# Swapping side chains on a minibinder for a DUF4142 protein

The target was a DUF4142 domain-containing protein from Sphingobacterium.

Target sequence: MKKYVNWAVVILGIITFMSFGQQNPEQDFVNKAVMANQYEVALAQQAGQRSSNEGIKAYSRMLVDEHQQILNELRQYAEAKGWTISTELDQSHHGQLGVLEGTEAGQYDQAFKDAAVASHENSIALYEGVNGDNTMTDETLKIWAADKLPALKSHLTQAQELKLDDTAPVNKETPPIVDTVKNNKM

Starting minibinder sequence: MTEREERMARFPDAYRKKMRPKIAKAKSPEERAELREEKNEMARDFAAMQGIPLEEALEEYEKAFNQ

Backbone model:
Amino acid sequence: MKKYVNWAVVILGIITFMSFGQQNPEQDFVNKAVMANQYEVALAQQAGQRSSNEGIKAYSRMLVDEHQQILNELRQYAEAKGWTISTELDQSHHGQLGVLEGTEAGQYDQAFKDAAVASHENSIALYEGVNGDNTMTDETLKIWAADKLPALKSHLTQAQELKLDDTAPVNKETPPIVDTVKNNKM
Amino acid sequence: MTEREERMARFPDAYRKKMRPKIAKAKSPEERAELREEKNEMARDFAAMQGIPLEEALEEYEKAFNQ
């Protein structure tokens, strides 16, 4: 009877330490931002392998590089704060990647474009919310989030402007342009 | 300009712009000491987040504090 109390104290101590990792508004943002960036890297890596569209491949390489840098900054911030962050996608994002992976080749590029647009719209809203949230008091994080918005908005615009080859009206019209040294190559 | 150089300019400048009204209003040594400790905390967070040497971050934020 008395000897089992000692094991309960050890277990309680471990549980108490884990309880000190309670979420706050800044930590909640960092967890969500890490998740979004992990999804955007995974999304771009998949598209880089699946798509034969050179615009998508170039866009995907840029997304991997820039979102990996954002991830590195978020992870270094969390480490400095002593916060544990997830290294895995949640079930929803994992499912979305699976649906995209299973998309047949003729539909893939449009499905990727739609996913990239939606993901960046969600991320922009998340980052914009940091400076609009009066419960957040970490000025470093507020400045950082505002600093990332121009790049995220550029990523969104680039996704929206992706050309899916068989729908480009200018290229459809122009046998005469072919021999005049690509006046429309701009 | 390198990406590191751009960050070393942008973040201390953003700090300065945000904090200048508060710093201008601080009249007592105690108020200024509190703001300087806040500045040091932000410089430490910036250094950790950006992977740069702490001494460089503190120097740049001190310049921004005094502008």
């Amino acid at each position: 009877m008395k000897k089992y109390v000692n094991w309960a104290v050890v277990i309680l101590g471990i549980i108490t330490f884990m309880s000190f990792g309670q979420q706050n508004p800044e930590q909640d943002f960092v967890n969500k931002a890490v998740m979004a960036n992990q999804y955007e890297v995974a999304l771009a890596q998949q598209a880089g392998q699946r798509s034969s569209n050179e615009g998508i491949k170039a866009y995907s390489r840029m997304l991997v590089d820039e979102h990996q840098q954002i991830l590195n900054e978020l992870r270094q911030y969390a480490e400095a704060k002593g916060w544990t962050i997830s290294t895995e996608l949640d079930q929803s994002h994992h499912g979305q990647l699976g649906v995209l992976e299973g998309t047949e080749a003729g539909q893939y590029d449009q499905a990727f474009k739609d996913a990239a647009v939606a993901s960046h719209e969600n991320s922009i809203a998340l980052y914009e919310g940091v400076n609009g949230d009066n419960t957040m008091t970490d000025e470093t994080l507020k400045i950082w989030a505002a600093d990332k918005l121009p790049a995220l908005k550029s990523h969104l615009t680039q996704a929206q402007e992706l050309k899916l080859d068989d729908t480009a009206p200018v290229n459809k019209e122009t046998p005469p342009i072919v021999d005049t040294v690509k006046n429309n190559k701009m | 300009m390198t990406e590191r150089e751009e960050r070393m300019a942008r973040f201390p400048d953003a700090y300065r712009k945000k904090m200048r009204p508060k710093i201008a209003k601080a009249k007592s040594p105690e108020e200024r000491a509190e703001l300087r400790e806040e500045k040091n905390e932000m410089a430490r967070d910036f250094a950790a987040m950006q992977g740069i040497p702490l001494e460089e971050a503190l120097e740049e934020y001190e310049k921004a504090f005094n502008q």

All structures and binding effects here were predicted by computation, not measured in a laboratory.

## E to Q at position 38

The binder's E38, on helix 2, had no lasting contact with the target. After the swap to glutamine, the predicted interface was more stable, and this mutant became the baseline.

Q38 only grazed the target's E139, while the binder's D45 gained a hydrogen bond to the target's T140. Removing a negative charge near an acidic stretch of the target may have eased repulsion.

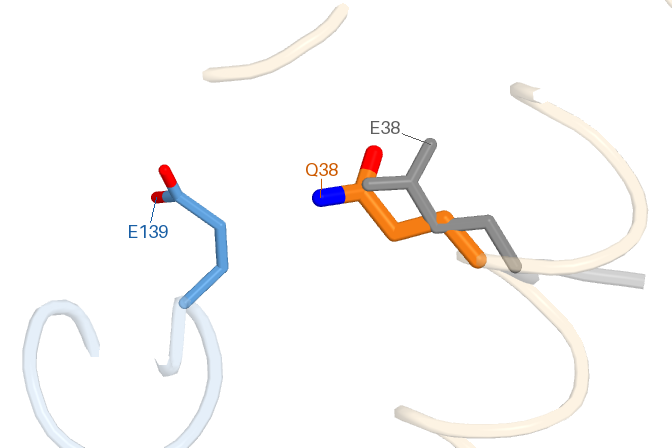
E to Q at position 38, with the old side chain in gray, the new one in orange and the target's E139 in blue. Throughout, dashed lines are the polar contacts of just the one model drawn; some don't hold up in repeat predictions, and the text doesn't count them.

## F to Q at position 11

On binder helix 1, F11 rested against the target's I143, W144 and D147. Relative to the baseline, glutamine here lowered predicted affinity.

Q11 kept only the contact with W144, though the binder's R7 picked up the target's Q69. A flexible, polar amide probably covered this largely hydrophobic patch less well than a phenyl ring.

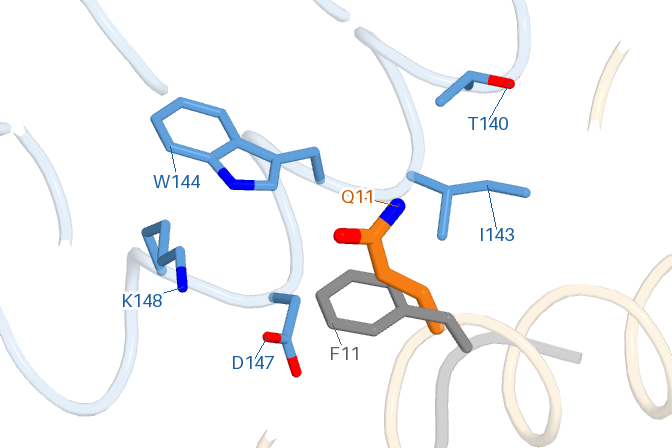
F to Q at position 11, with the target's I143, W144 and D147 among the residues shown.

## D to V at position 45

D45, on binder helix 2, formed a salt bridge with the target's K81, lay against Y77 and T140, and hydrogen-bonded to T140, all close to the target's negatively charged D138. The model suggested that valine severely hindered recognition of the target.

V45 still touched Y77 and T140 but could make neither polar interaction. The binder's M49 and Q50 also lost their links to the target's Q76 and E73, respectively. The carboxylate's bonds were apparently worth more than any relief from repulsion by D138.

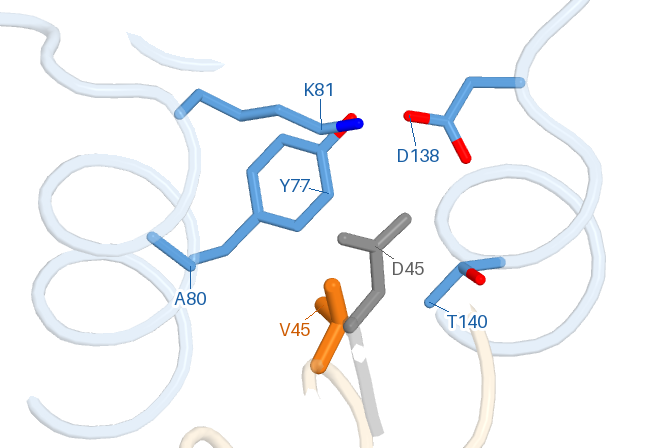
D to V at position 45, near the target's Y77, K81, D138 and T140.

## Q to R at position 38

The binder's Q38, which brushed the target's E139, was swapped for arginine. When this change entered the baseline, predicted binding declined sharply.

R38 found no stable partner, despite the acidic residue nearby. The contacts did not explain so large a drop, but simply making this position more positive was evidently no benefit.

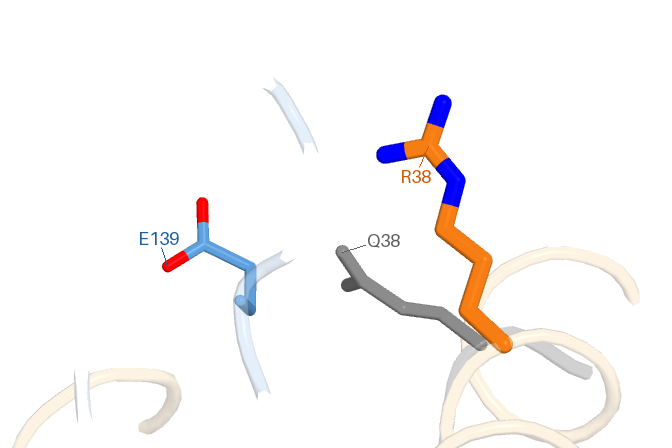
Q to R at position 38, shown with the target's E139.

## M to E at position 49

M49, on binder helix 2, nestled against the target's Y77 and W144, and its backbone hydrogen-bonded to the target's Q76. With glutamate there, the interface was predicted to be far less stable.

The model could not place this mutant reliably on the target. A likely cause was the cost of pulling a charged group out of water into an aromatic site suited to a pliable, hydrophobic side chain.

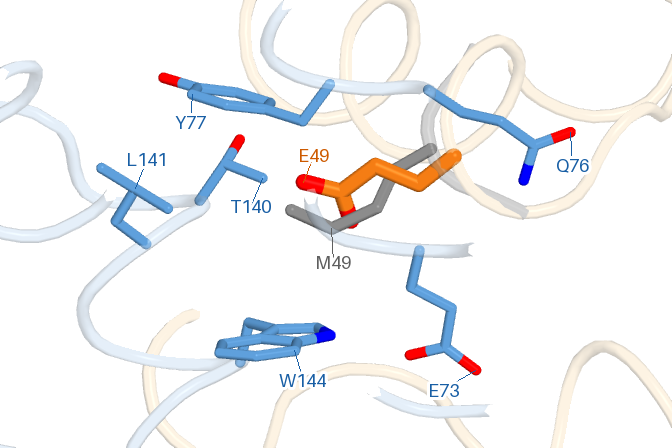
M to E at position 49, with the mutant overlaid on the baseline pose beside the target's Q76, Y77, L141 and W144.

## M to S at position 42

M42, also on binder helix 2, leaned on the target's E139. Compared with the baseline, serine lowered the computed affinity.

The backbone of S42 hydrogen-bonded to the target's T140, and the binder's A14 met the target's I143. However, the methionine's packing was gone, the binder's D45 lost its hydrogen bond to T140, and the binder's R10 no longer lay against the target's D147. A small, neutral side chain perhaps offered too little in return.

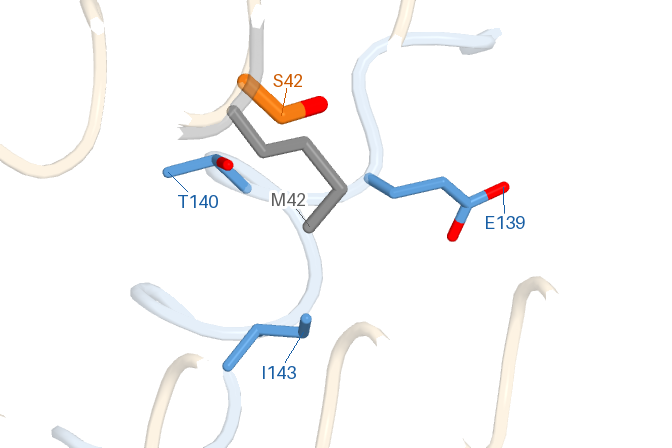
M to S at position 42, beside the target's E139, T140 and I143.

## A to G at position 48

A48, on binder helix 2, made only glancing contact with the target's Q76 and A80. The model indicated that glycine greatly hindered recognition.

G48 still brushed Q76 but not A80, and the binder's neighbouring M49 lost its backbone hydrogen bond to Q76. Alanine favors helices whereas glycine loosens them, so the damage may have come from unsettling the turn that presents M49.

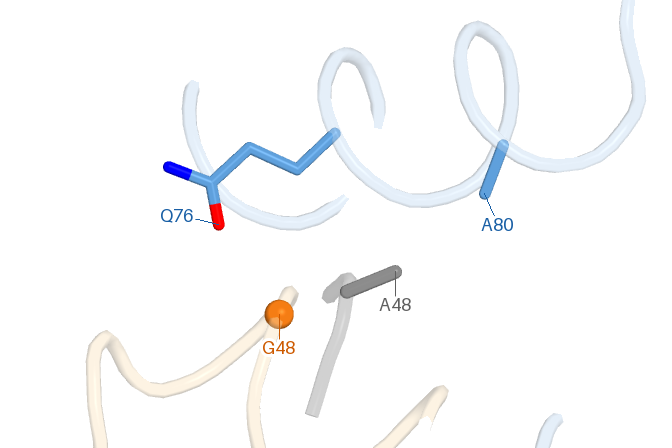
A to G at position 48, next to the target's Q76 and A80.

## F to N at position 11

This mutant put asparagine in place of the binder's F11, the ring lying on the target's I143, W144 and D147. With that swap in the baseline, predicted binding declined steeply.

No trustworthy bound arrangement emerged. Asparagine is polar like glutamine but shorter, so it presumably covered even less of the hydrophobic patch.

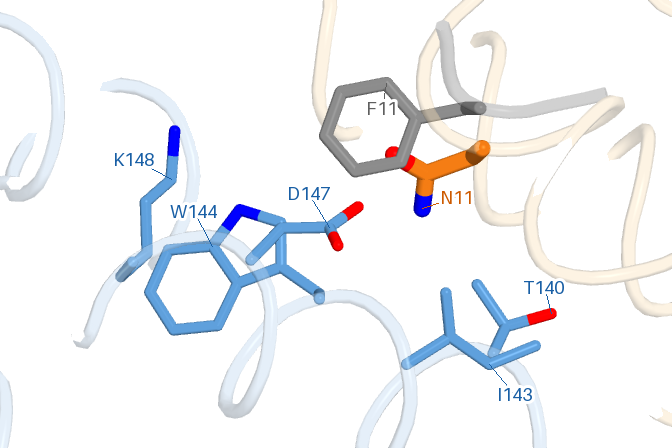
F to N at position 11, shown with target residues including I143, W144 and D147.

## R to D at position 10

R10, on binder helix 1, lay against the target's D147 and formed a salt bridge with it, close to the target's positively charged K148. After the swap to aspartate, the modelled interface was much less stable.

The mutant's position on the target was uncertain. Reversing the charge probably turned attraction to D147 into repulsion.

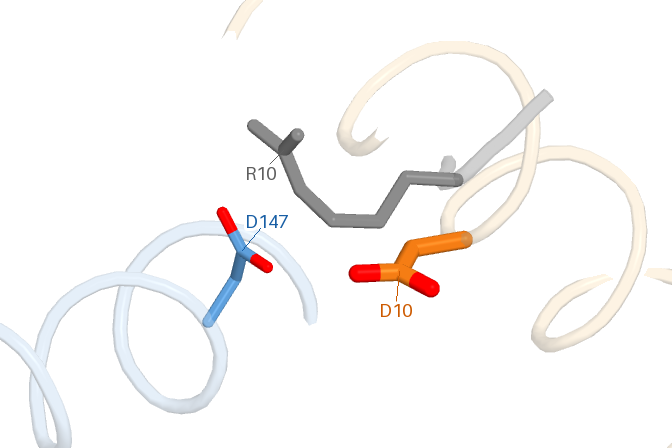
R to D at position 10, shown with the target's D147.

## F to H at position 11

Histidine brought a different ring to the spot where the binder's F11 met the target's I143, W144 and D147. Against the baseline, it lowered predicted affinity by a wide margin.

H11 touched the same residues, although the binder's D45 lost its hydrogen bond to the target's T140. Together with the amide mutants, this suggested that reaching the patch was not enough: the side chain probably needed phenylalanine's nonpolar surface too.

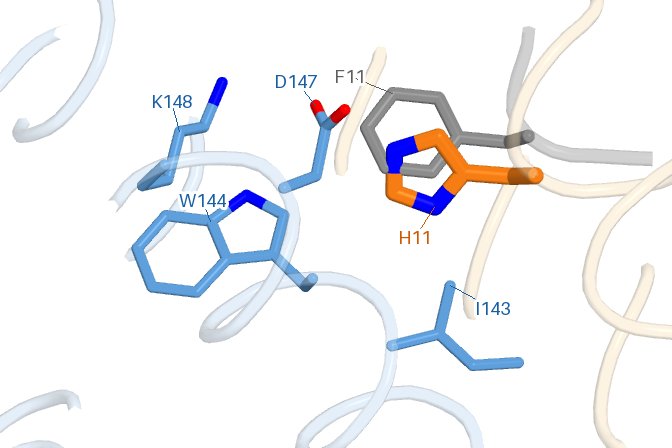
F to H at position 11, near the target's I143, W144, D147 and K148.

## M to D at position 42

The binder's M42, resting on the target's E139, was swapped for aspartate. The model suggested that this enhanced recognition, and the mutant became the baseline, now carrying both Q38 and D42.

The side chain of D42 accepted a hydrogen bond from the backbone of E139, while its own backbone bonded to the target's T140. On binder helix 1, A14 settled onto the target's I143, and Y15 onto E139 and I143. In exchange, the binder's R10 stopped packing against the target's D147, though their salt bridge survived, and the binder's D45 lost its hydrogen bond to T140.

Charge alone would have argued against this swap, since D42 sat near the target's D138. A short side chain gripping the target's backbone may have let helix 1 fit more closely, outweighing that repulsion.

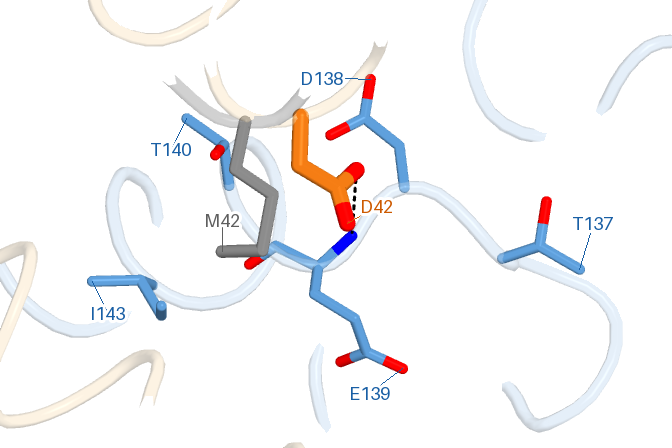
M to D at position 42, beside the target's T137, D138, E139, T140 and I143.

## D to E at position 42

Glutamate added one carbon to the binder's D42, which hydrogen-bonded with the target's E139 and T140. When it was introduced into the new baseline, predicted binding fell a long way.

E42 itself was well connected, lying against the target's D138, E139 and T140 and adding hydrogen bonds to T140. The binder's E41 also gained a salt bridge to the target's K81. Yet the binder's Y15 came away from the target's E139 and I143. The longer side chain may have improved its own contacts at the expense of the overall fit.

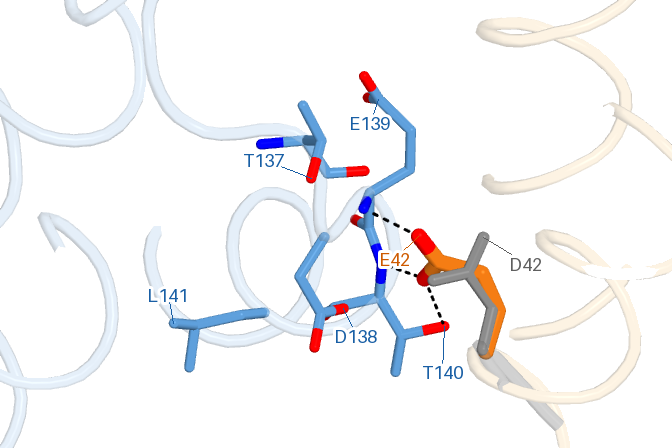
D to E at position 42, with the previous binder overlaid on the new pose beside the target's T137 through L141.

## D to K at position 45

The binder's D45 lay on the target's Y77 and T140, paired with K81 and close to D138. With lysine in its place, the interface was predicted to be far less stable.

K45 kept the packing and switched its salt bridge to D138. Meanwhile, the binder's D42 traded its bond to the target's E139 backbone for one to T140, and the binder's M49 and Y61 lost their respective links to the target's L141 and T140. Pairing with D138 seemingly could not replace pairing with K81, perhaps because it shifted the binder.

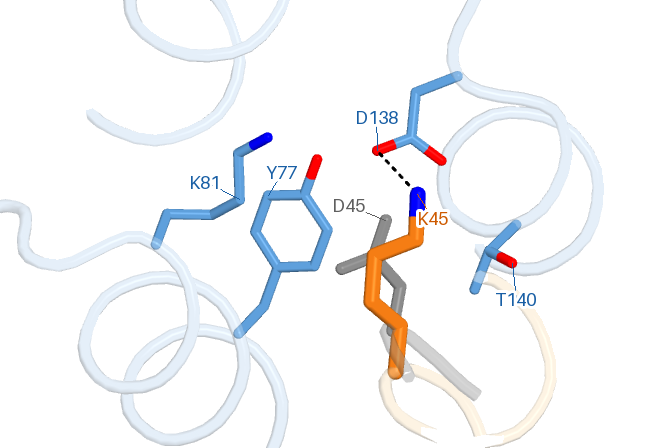
D to K at position 45, among the target's Y77, K81, D138 and T140.

## D to G at position 45

Glycine removed the side chain with which the binder's D45 reached the target's Y77, K81 and T140. Expected affinity dropped far below the baseline.

The model found no convincing placement for this mutant. Losing the salt bridge and packing while making the helix more flexible was a plausible explanation.

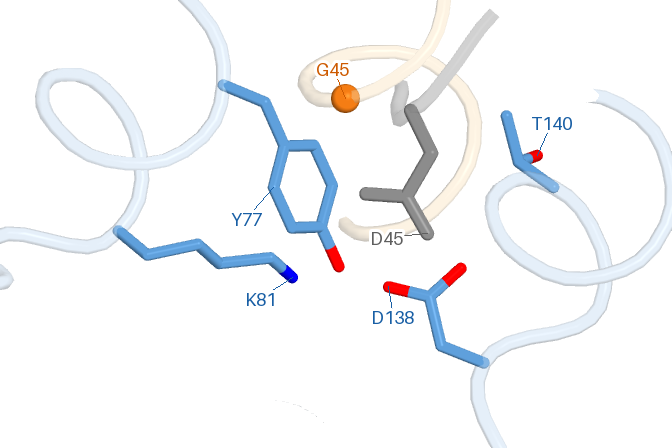
D to G at position 45, shown with the target's Y77, K81, D138 and T140.

## A to S at position 48

Serine added a hydroxyl to the binder's A48, which skimmed the target's Q76 and A80. The model suggested that recognition was essentially unaffected, and the baseline kept alanine.

S48 lightly touched both residues and the target's Y77. Tolerance of serine but not glycine fitted the idea that a small side chain here mainly supported the local helix shape.

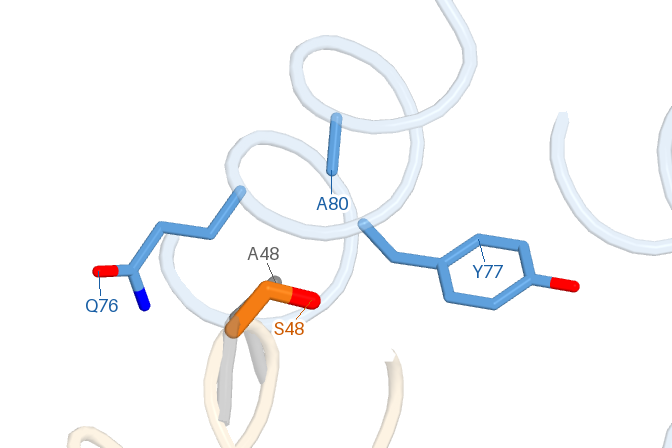
A to S at position 48, next to the target's Q76, Y77 and A80.

## Y to A at position 15

Y15, on binder helix 1, lay across the target's E139 and I143. When alanine replaced it in the baseline, modelled binding declined heavily.

A15 only just reached I143. The binder's K22 lost its salt bridge to E139, its D42 lost the bond to that residue's backbone, and its M49 left the target's L141. New links from the binder's E41 and M49 to the target's K81 and Q76 did not compensate. The large ring probably helped hold the surrounding contacts in register.

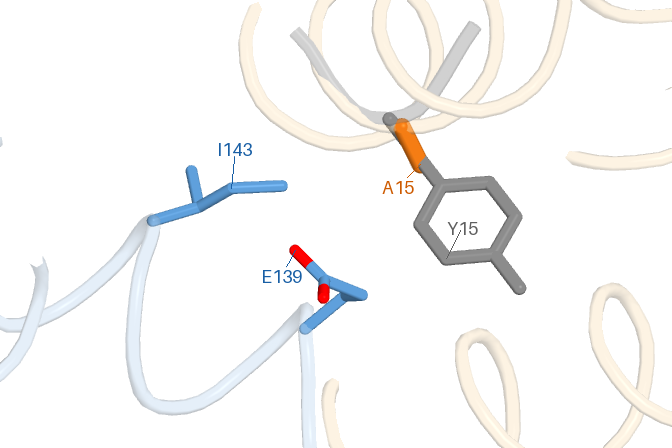
Y to A at position 15, beside the target's E139 and I143.

## K to D at position 18

K18, on binder helix 1, ran alongside the target's I143 and E139, forming a salt bridge with the latter. After the swap to aspartate, the computed interface was less stable.

D18 lost those interactions and put a negative charge near E139, which likely accounted for the decline. A new contact between the binder's M19 and E139 was not enough to offset it.

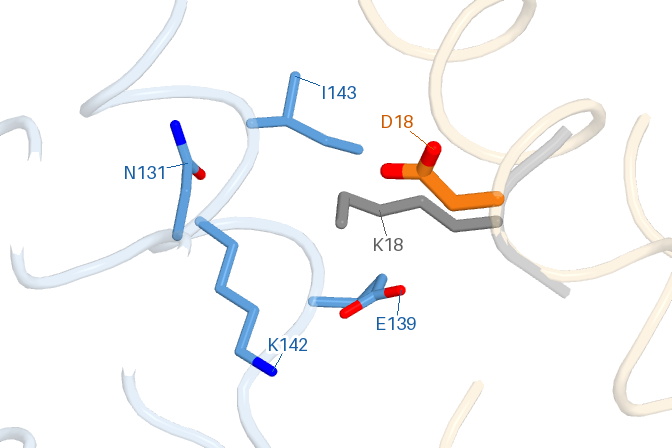
K to D at position 18, near the target's N131, E139, K142 and I143.

## K to H at position 22

One turn further along binder helix 1, K22 also formed a salt bridge with the target's E139. Relative to the baseline, histidine greatly lowered predicted affinity.

H22 made no persistent contact, and the binder's K18 stopped packing against E139. Being shorter and mostly uncharged at neutral pH, histidine probably lacked both the reach and the charge to stand in for lysine.

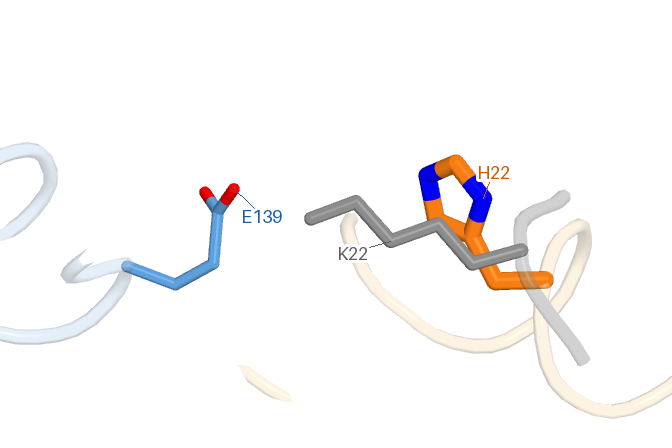
K to H at position 22, shown with the target's E139.

## The final design and what the target wants

The best design carried E to Q at position 38 and M to D at position 42. It was predicted to bind far better than the starting minibinder, with a confidently modelled interface.

Final sequence: MTEREERMARFPDAYRKKMRPKIAKAKSPEERAELREQKNEDARDFAAMQGIPLEEALEEYEKAFNQ

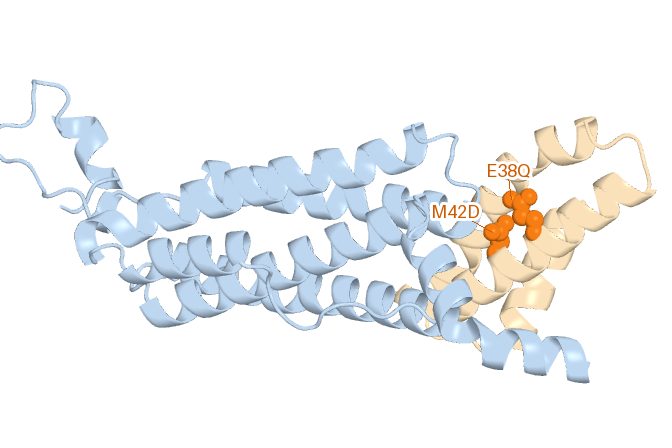
The final complex, with the target in pale blue, the binder in pale orange and the changed side chains, Q38 and D42, as orange spheres.

The predictions favored hydrophobic cover for the target's Y77, L141, I143 and W144. The binder supplied it through the nonpolar ring of F11, the bulky ring of Y15 and the flexible chain of M49. Around that packing, the model preferred specific charge pairs: the binder's R10 with the target's D147, its K18 and K22 with the target's E139, and its D45 with the target's K81.

Near the target's T137 to T140, the predictions favored a precise polar fit. Neutral glutamine did best at binder position 38, hydrogen-bonding to the backbone of T137 in the final complex. At binder position 42, short, acidic aspartate did best, while position 48 accepted alanine or serine.

On the binder, the predictions argued against polar replacements at 11, a negative charge at 10, 18 or 49, trimming the ring at 15, histidine at 22, arginine at 38, a longer acid at 42, losing the acid at 45, and glycine at 45 or 48. They also gave little reason to chase new contacts that displaced those already holding the interface together.